Sequence variants of a minibinder against bifunctional protein PaaZ

The target was bifunctional protein PaaZ from Opitutae, possibly a single domain of it.

Target sequence: MLHFEDLKVGEKFNTAEHTVTAEEIIAFGRQYDPQPFHTDAEAAKGTLFGQLVASGWHTAAVSMGLMVRGEMGLDGGVIGQGIEGLRWPRPVKPGDRLRVVMEVAGLEPHPVRAAFGQLRLSCRTLNQDGKAVQEMTANLLVARRPA

Starting binder: MKEFLEKIKKLSDELIEKVEKGEEPKEAFYYAQDYFYLNAYPLMQVDKGERKRSMRKIIKWFDKLFKVAKKKGVREAEEIDGIHELLVDLVKNH

A model of the two together, with the target as the first chain:
Amino acid sequence: MLHFEDLKVGEKFNTAEHTVTAEEIIAFGRQYDPQPFHTDAEAAKGTLFGQLVASGWHTAAVSMGLMVRGEMGLDGGVIGQGIEGLRWPRPVKPGDRLRVVMEVAGLEPHPVRAAFGQLRLSCRTLNQDGKAVQEMTANLLVARRPA
Amino acid sequence: MKEFLEKIKKLSDELIEKVEKGEEPKEAFYYAQDYFYLNAYPLMQVDKGERKRSMRKIIKWFDKLFKVAKKKGVREAEEIDGIHELLVDLVKNH
Repeated sequence: MLHFEDLKVGEKFNTAEHTVTAEEIIAFGRQYDPQPFHTDAEAAKGTLFGQLVASGWHTAAVSMGLMVRGEMGLDGGVIGQGIEGLRWPRPVKPGDRLRVVMEVAGLEPHPVRAAFGQLRLSCRTLNQDGKAVQEMTANLLVARRPA
Repeated sequence: MKEFLEKIKKLSDELIEKVEKGEEPKEAFYYAQDYFYLNAYPLMQVDKGERKRSMRKIIKWFDKLFKVAKKKGVREAEEIDGIHELLVDLVKNH
């Protein structure tokens, strides 16, 4: 498990890839964001998107899963405080391969909770062409090492 | 339609100016992307010919913007690059 003291501003972490399929786009859309361009490939042709595309929220869910399983090893000590500047620069299409590049943008001791530090993590989800499909900064609490 | 196209052109020209002057462009790029998605519905309400002609105008304006933004290393241009790609695909396939 990664601890607060192990992090350095400017340090970068990568994830594996996840291929987003048409089937998962439709399943997510039907349950969570049931707009025509997320649920019905034929109906999507008549929309501004022109084809089936993933919900931005689906891209966020995929991104979080990749980050948890990624190089940082955040699975035991991370508490999400919030997200800043969540943006979707371009849609995710069936077959897109997504990965997340993370950079430590800020580290501060927690002003009250001595067992934690505050991490600002700059996150860019990239498609197979290296172009961003999502950008955000995650504000996280990360455990400090026990004394 | 006319109002939408005029506004997109104005926003694109303003972005070019900001980038050339080295002004902080982040909020202006976000505004332009948001404006496009909130107001682009007229593109889908016109016949195919008018739609393609209108989209090609926007593509041309954004091509100019991207050349300037690439030269200056402005990453926020990715917000508009996504729209540009969408429009190019629509023109090719619809």

All structures and binding outcomes were computed, not measured.

Round 1. The change L86->F enlarged a binder residue in helix 4 that lay against target L48 and F49. Predicted affinity decreased sharply, and the starting binder remained the template. The variant could not be placed reliably on the target, possibly because this hydrophobic spot had no room for a rigid ring.

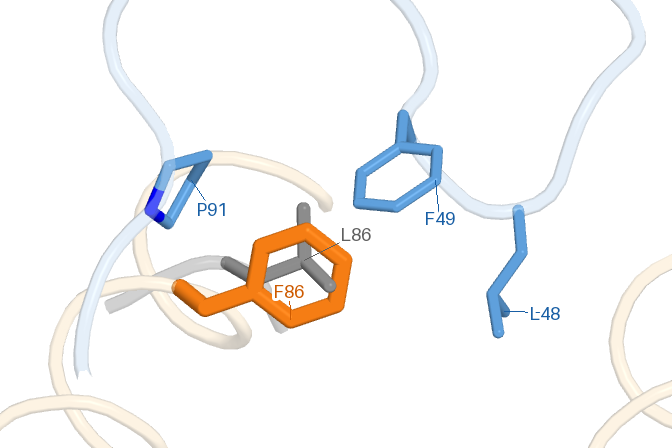
L86->F beside target L48, F49 and P91, with the old side chain in gray, the new one in orange and target residues in blue. Here and below, any dashes link polar atoms that lie close in one sampled model; the text counts only contacts that most of the models share.

Round 2. L90->Y replaced a helix 4 leucine that touched target L48. Predicted affinity increased, and the variant became the template. Binder Y90 and H94 both rested on target G50, and binder E78 gained a backbone hydrogen bond with target R90, while binder A40 left target L48. The flat ring probably suited the exposed backbone at the glycine.

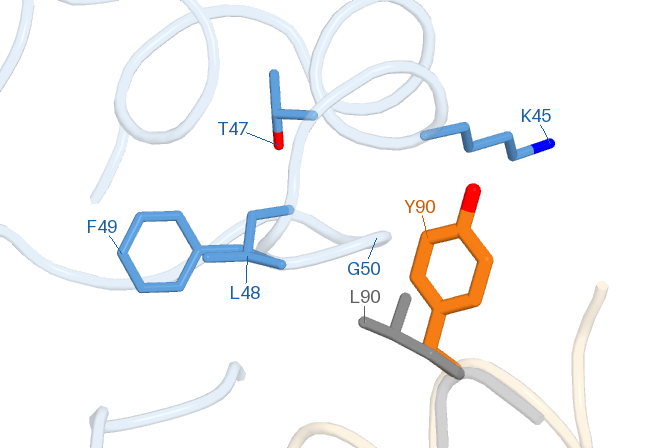
L90->Y with target K45, T47, L48, F49 and G50.

Round 3. E85->R reversed a charge in helix 4, where the glutamate formed a salt bridge with target R90 and sat near target D129. The predicted effect was strongly negative, so E85 stayed. No dependable complex was obtained. Repulsion from R90 presumably outweighed any attraction to D129.

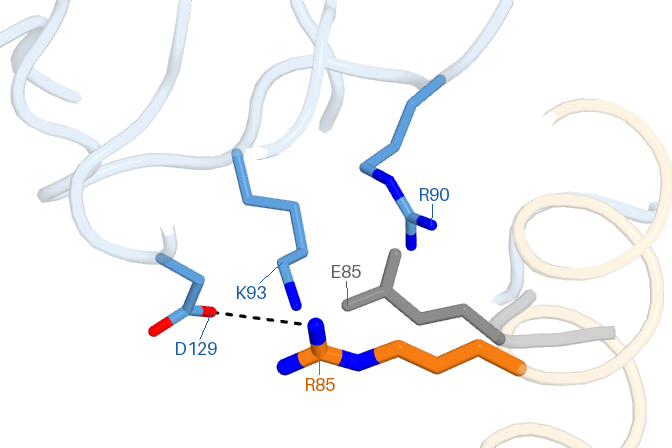
E85->R with target R90, K93 and D129.

Round 4. In helix 2, M44->F exchanged a methionine that leaned on target T47 and L48. The variant greatly underperformed the template in silico and was dropped. F44 touched the same residues, so the contacts did not explain the loss, although flexible methionine may have fitted the loop more closely.

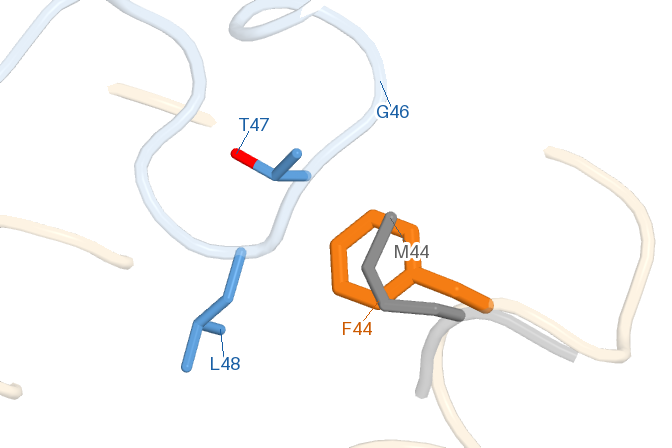
M44->F with target G46, T47 and L48.

Round 5. Y30->L in helix 2 was combined with E79->M and D89->P in helix 4. Binder Y30 had touched target R87, E79 had paired with target R87 close to P89 and E135, and binder D89 had paired with target K93. Predicted affinity was far lower, and none was kept. The binding mode became uncertain. Lost salt bridges or a proline-distorted helix were plausible causes, but no single change could be blamed.

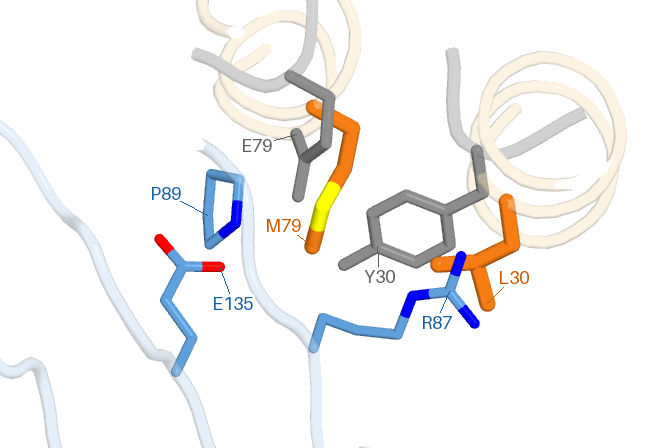
E79->M and Y30->L with target R87, P89 and E135.

Round 6. G82->D added a side chain to a helix 4 glycine that only grazed target P89 and R90. It was predicted to be highly damaging, and glycine was retained. No convincing bound arrangement emerged. The helix probably passed too close to the target loop to admit aspartate, despite the nearby positive charge.

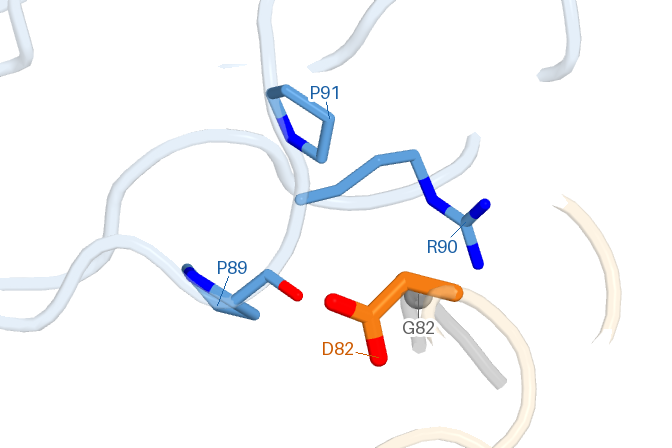
G82->D with target P89, R90 and P91.

Round 7. D81->L removed a helix 4 carboxylate that bridged target R90 and K131. Predicted affinity decreased, leaving the template unchanged. L81 found no stable partner, binder Q33 traded its hydrogen bonds to target R87 and W88 for one to the P89 backbone, and binder Y37 lost target L48. The charge pairs may therefore have helped position both helices.

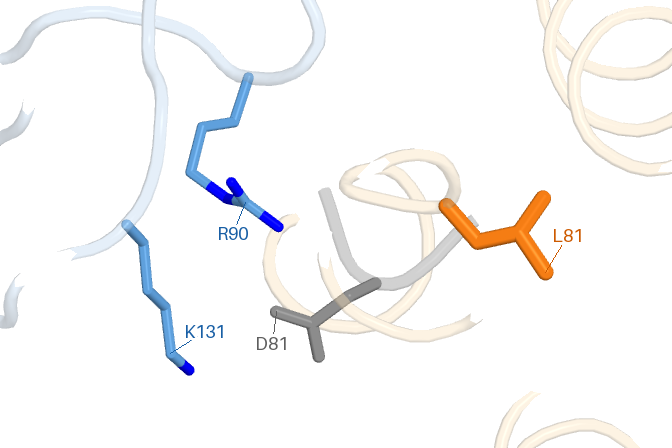
D81->L with target R90 and K131.

Round 8. D81->E lengthened the same partner of target R90 and K131 while preserving its charge. The predicted effect was negative, and aspartate stayed. E81 paired with R90 alone, and the backbone hydrogen bond between binder E78 and target R90 disappeared. Together with round 7, this suggested that both charge and length mattered.

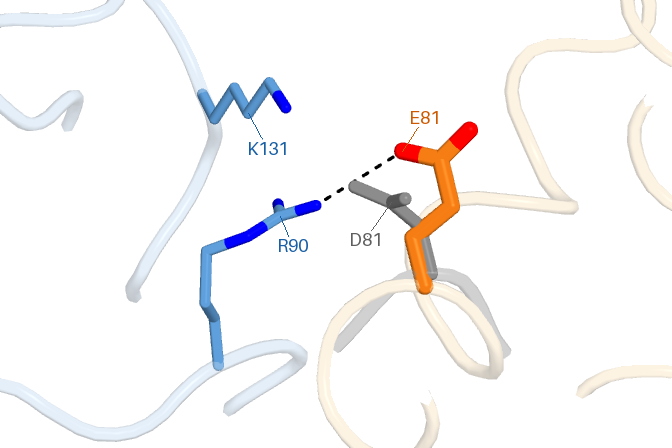
D81->E with target R90 and K131.

Round 9. F36->V shortened a helix 2 residue in contact with target L48. Predicted affinity was much lower, and the change was discarded. V36 scarcely reached L48, which gained binder A40 as a neighbour but lost Y37. Binder Q33 also lost its hydrogen bonds to target R87 and W88. The bulky ring likely helped seat helix 2.

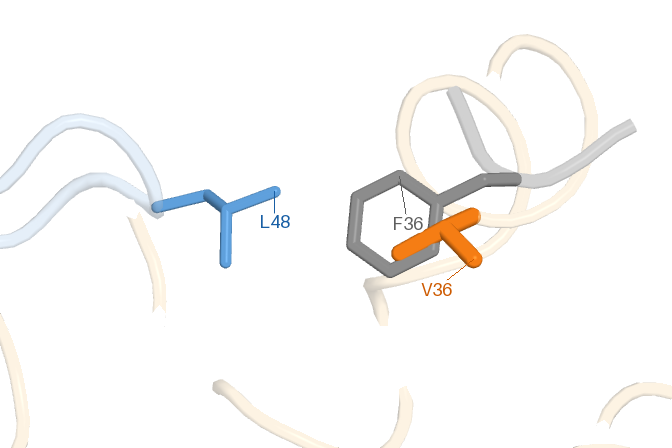
F36->V with target L48.

Round 10. E79->Y replaced the helix 4 glutamate that paired with target R87 and touched P89, but lay near the like-charged target E135. The variant outperformed the template in silico and succeeded it. Y79 lay against target R87, W88, P89 and E135 and hydrogen-bonded to E135, while binder A40 regained target L48. Broader packing and relief of repulsion apparently outweighed the lost salt bridge.

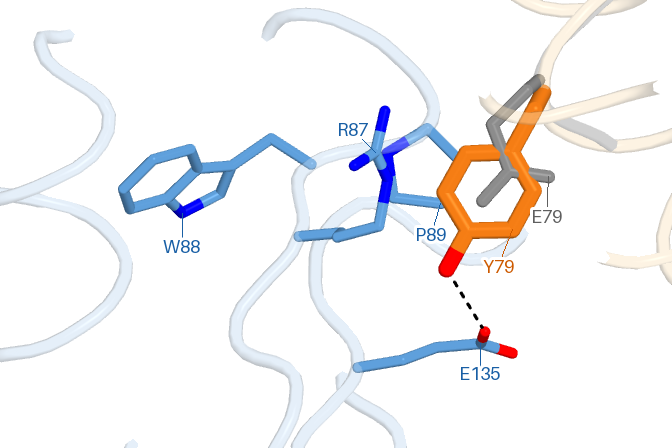
E79->Y with target R87, W88, P89 and E135.

Round 11. Y79->R put a positive charge in place of the ring contacting target R87, W88, P89 and E135. Predicted affinity decreased steeply, so tyrosine remained. R79 formed a salt bridge with E135 but sat near R87, and binder E78 lost its salt bridge to target R90 and its contacts with A132. Flanked by opposite charges, this position seemed to suit a neutral ring better than either charge.

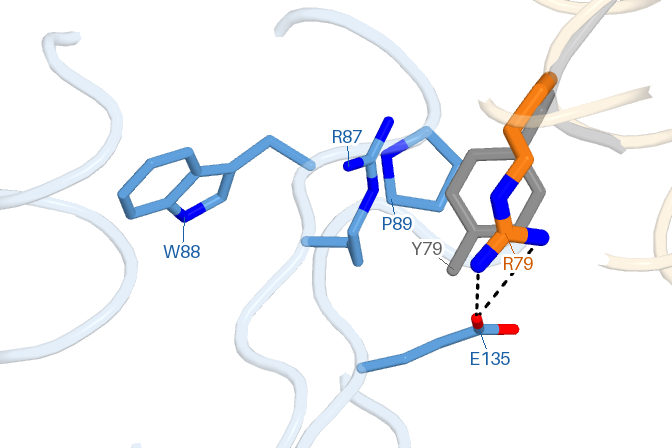
Y79->R with target R87, W88, P89 and E135.

Round 12. E76->P altered a helix 4 residue with no persistent target contact. It was predicted to be tolerated, with essentially no difference, and was not adopted. P76 likewise stayed clear of the target. Binder E85 gained packing against target R90 and a salt bridge to K131, while binder A40 lost target L48, shifts that may have been minor or offsetting.

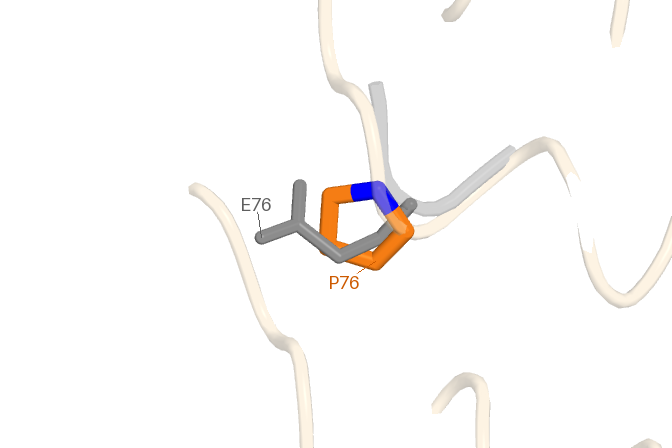
E76->P, with no target residue near enough to draw.

Round 13. L38->G in helix 2 was made together with E76->P and H84->R in helix 4, all at positions lacking a regular target partner. The set was predicted to be advantageous, and all three entered the template. G38 and P76 made no lasting contact, and R84 sat near the like-charged target K131. Binder E85 gained a salt bridge to K131, while binder L86 lost target L48. These contacts did not clearly explain the gain. E76->P alone had been neutral, which pointed to the other changes or to the combination.

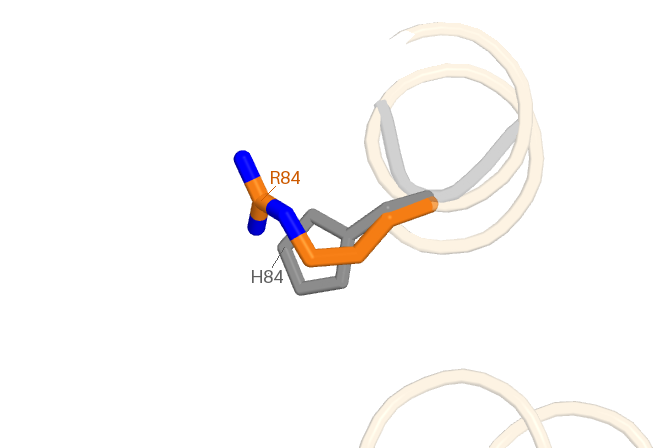
H84->R, with no target residue near enough to draw.

Round 14. Q33->M and Y37->W in helix 2 accompanied E78->K in helix 4. Q33 had hydrogen-bonded to target R87 and the W88 backbone, and Y37 had touched target L48 and F49. E78 had bridged target R90 and R124 and hydrogen-bonded to the A132 backbone. Predicted affinity was far lower, and the template stood. M33 only brushed R87, while W37 kept both partners. K78 contacted target P89 and A132 and paired with E135, but lay near R124. Loss of the polar contacts was a likely cause, although the changes were not tested separately.

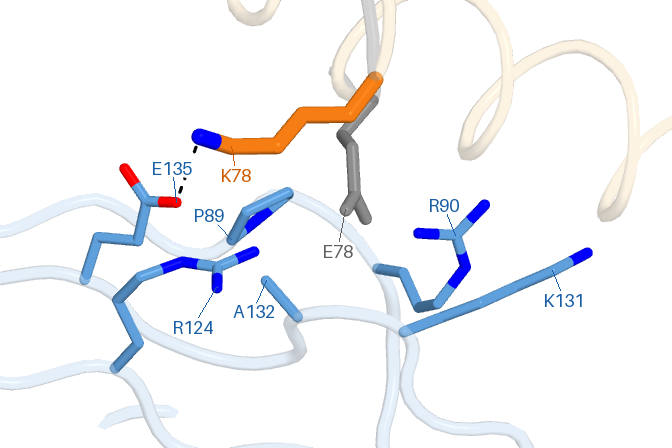
E78->K with target P89, R90, R124, K131, A132 and E135.

Round 15. Y79->E restored the starting residue where tyrosine contacted target R87, W88, P89 and E135. The variant underperformed in silico and was set aside. E79 touched only P89 and lay near E135, this time without a salt bridge to R87. This supported the inferred preference for a neutral aromatic residue.

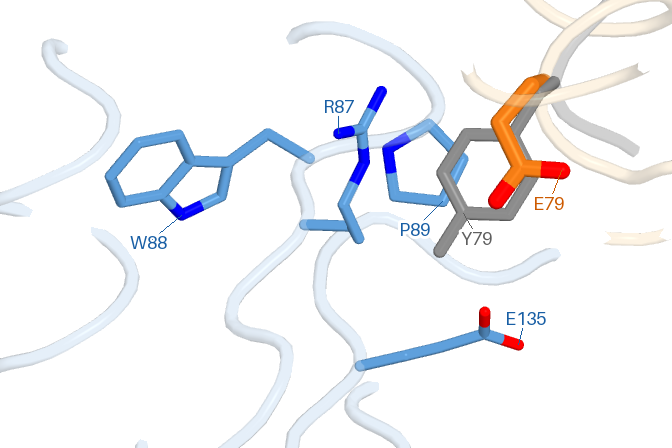
Y79->E with target R87, W88, P89 and E135.

The best design was the template from round 13, carrying L38->G, E76->P, E79->Y, H84->R and L90->Y. It far outperformed the starting binder in silico, and its interface was modelled with confidence.

Final binder: MKEFLEKIKKLSDELIEKVEKGEEPKEAFYYAQDYFYGNAYPLMQVDKGERKRSMRKIIKWFDKLFKVAKKKGVRPAEYIDGIRELLVDYVKNH

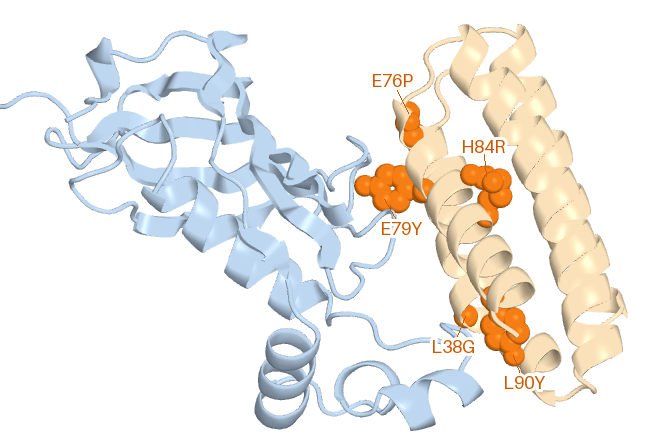
The final complex, with the target in pale blue, the binder in pale orange and side chains differing from the start as orange spheres.

The predictions favored an acidic face on binder helix 4, with E78, a short D81 and E85 meeting target R90, R124 and K131. They preferred tyrosine at binder position 79, between target R87 and E135, and at position 90, against target G50. Around target L48 and F49, they favored hydrophobic side chains of particular shapes: bulky F36, flexible M44 and aliphatic L86. Binder Y30, Q33 and D34 at target R87, Y37 at target L48 and F49, and D89 at target K93 also contributed contacts, although none was varied alone. The predictions argued against aspartate in place of binder G82, phenylalanine at 44 or 86, valine at 36, either charge at 79, and removal or reversal of the negative charges facing target R90.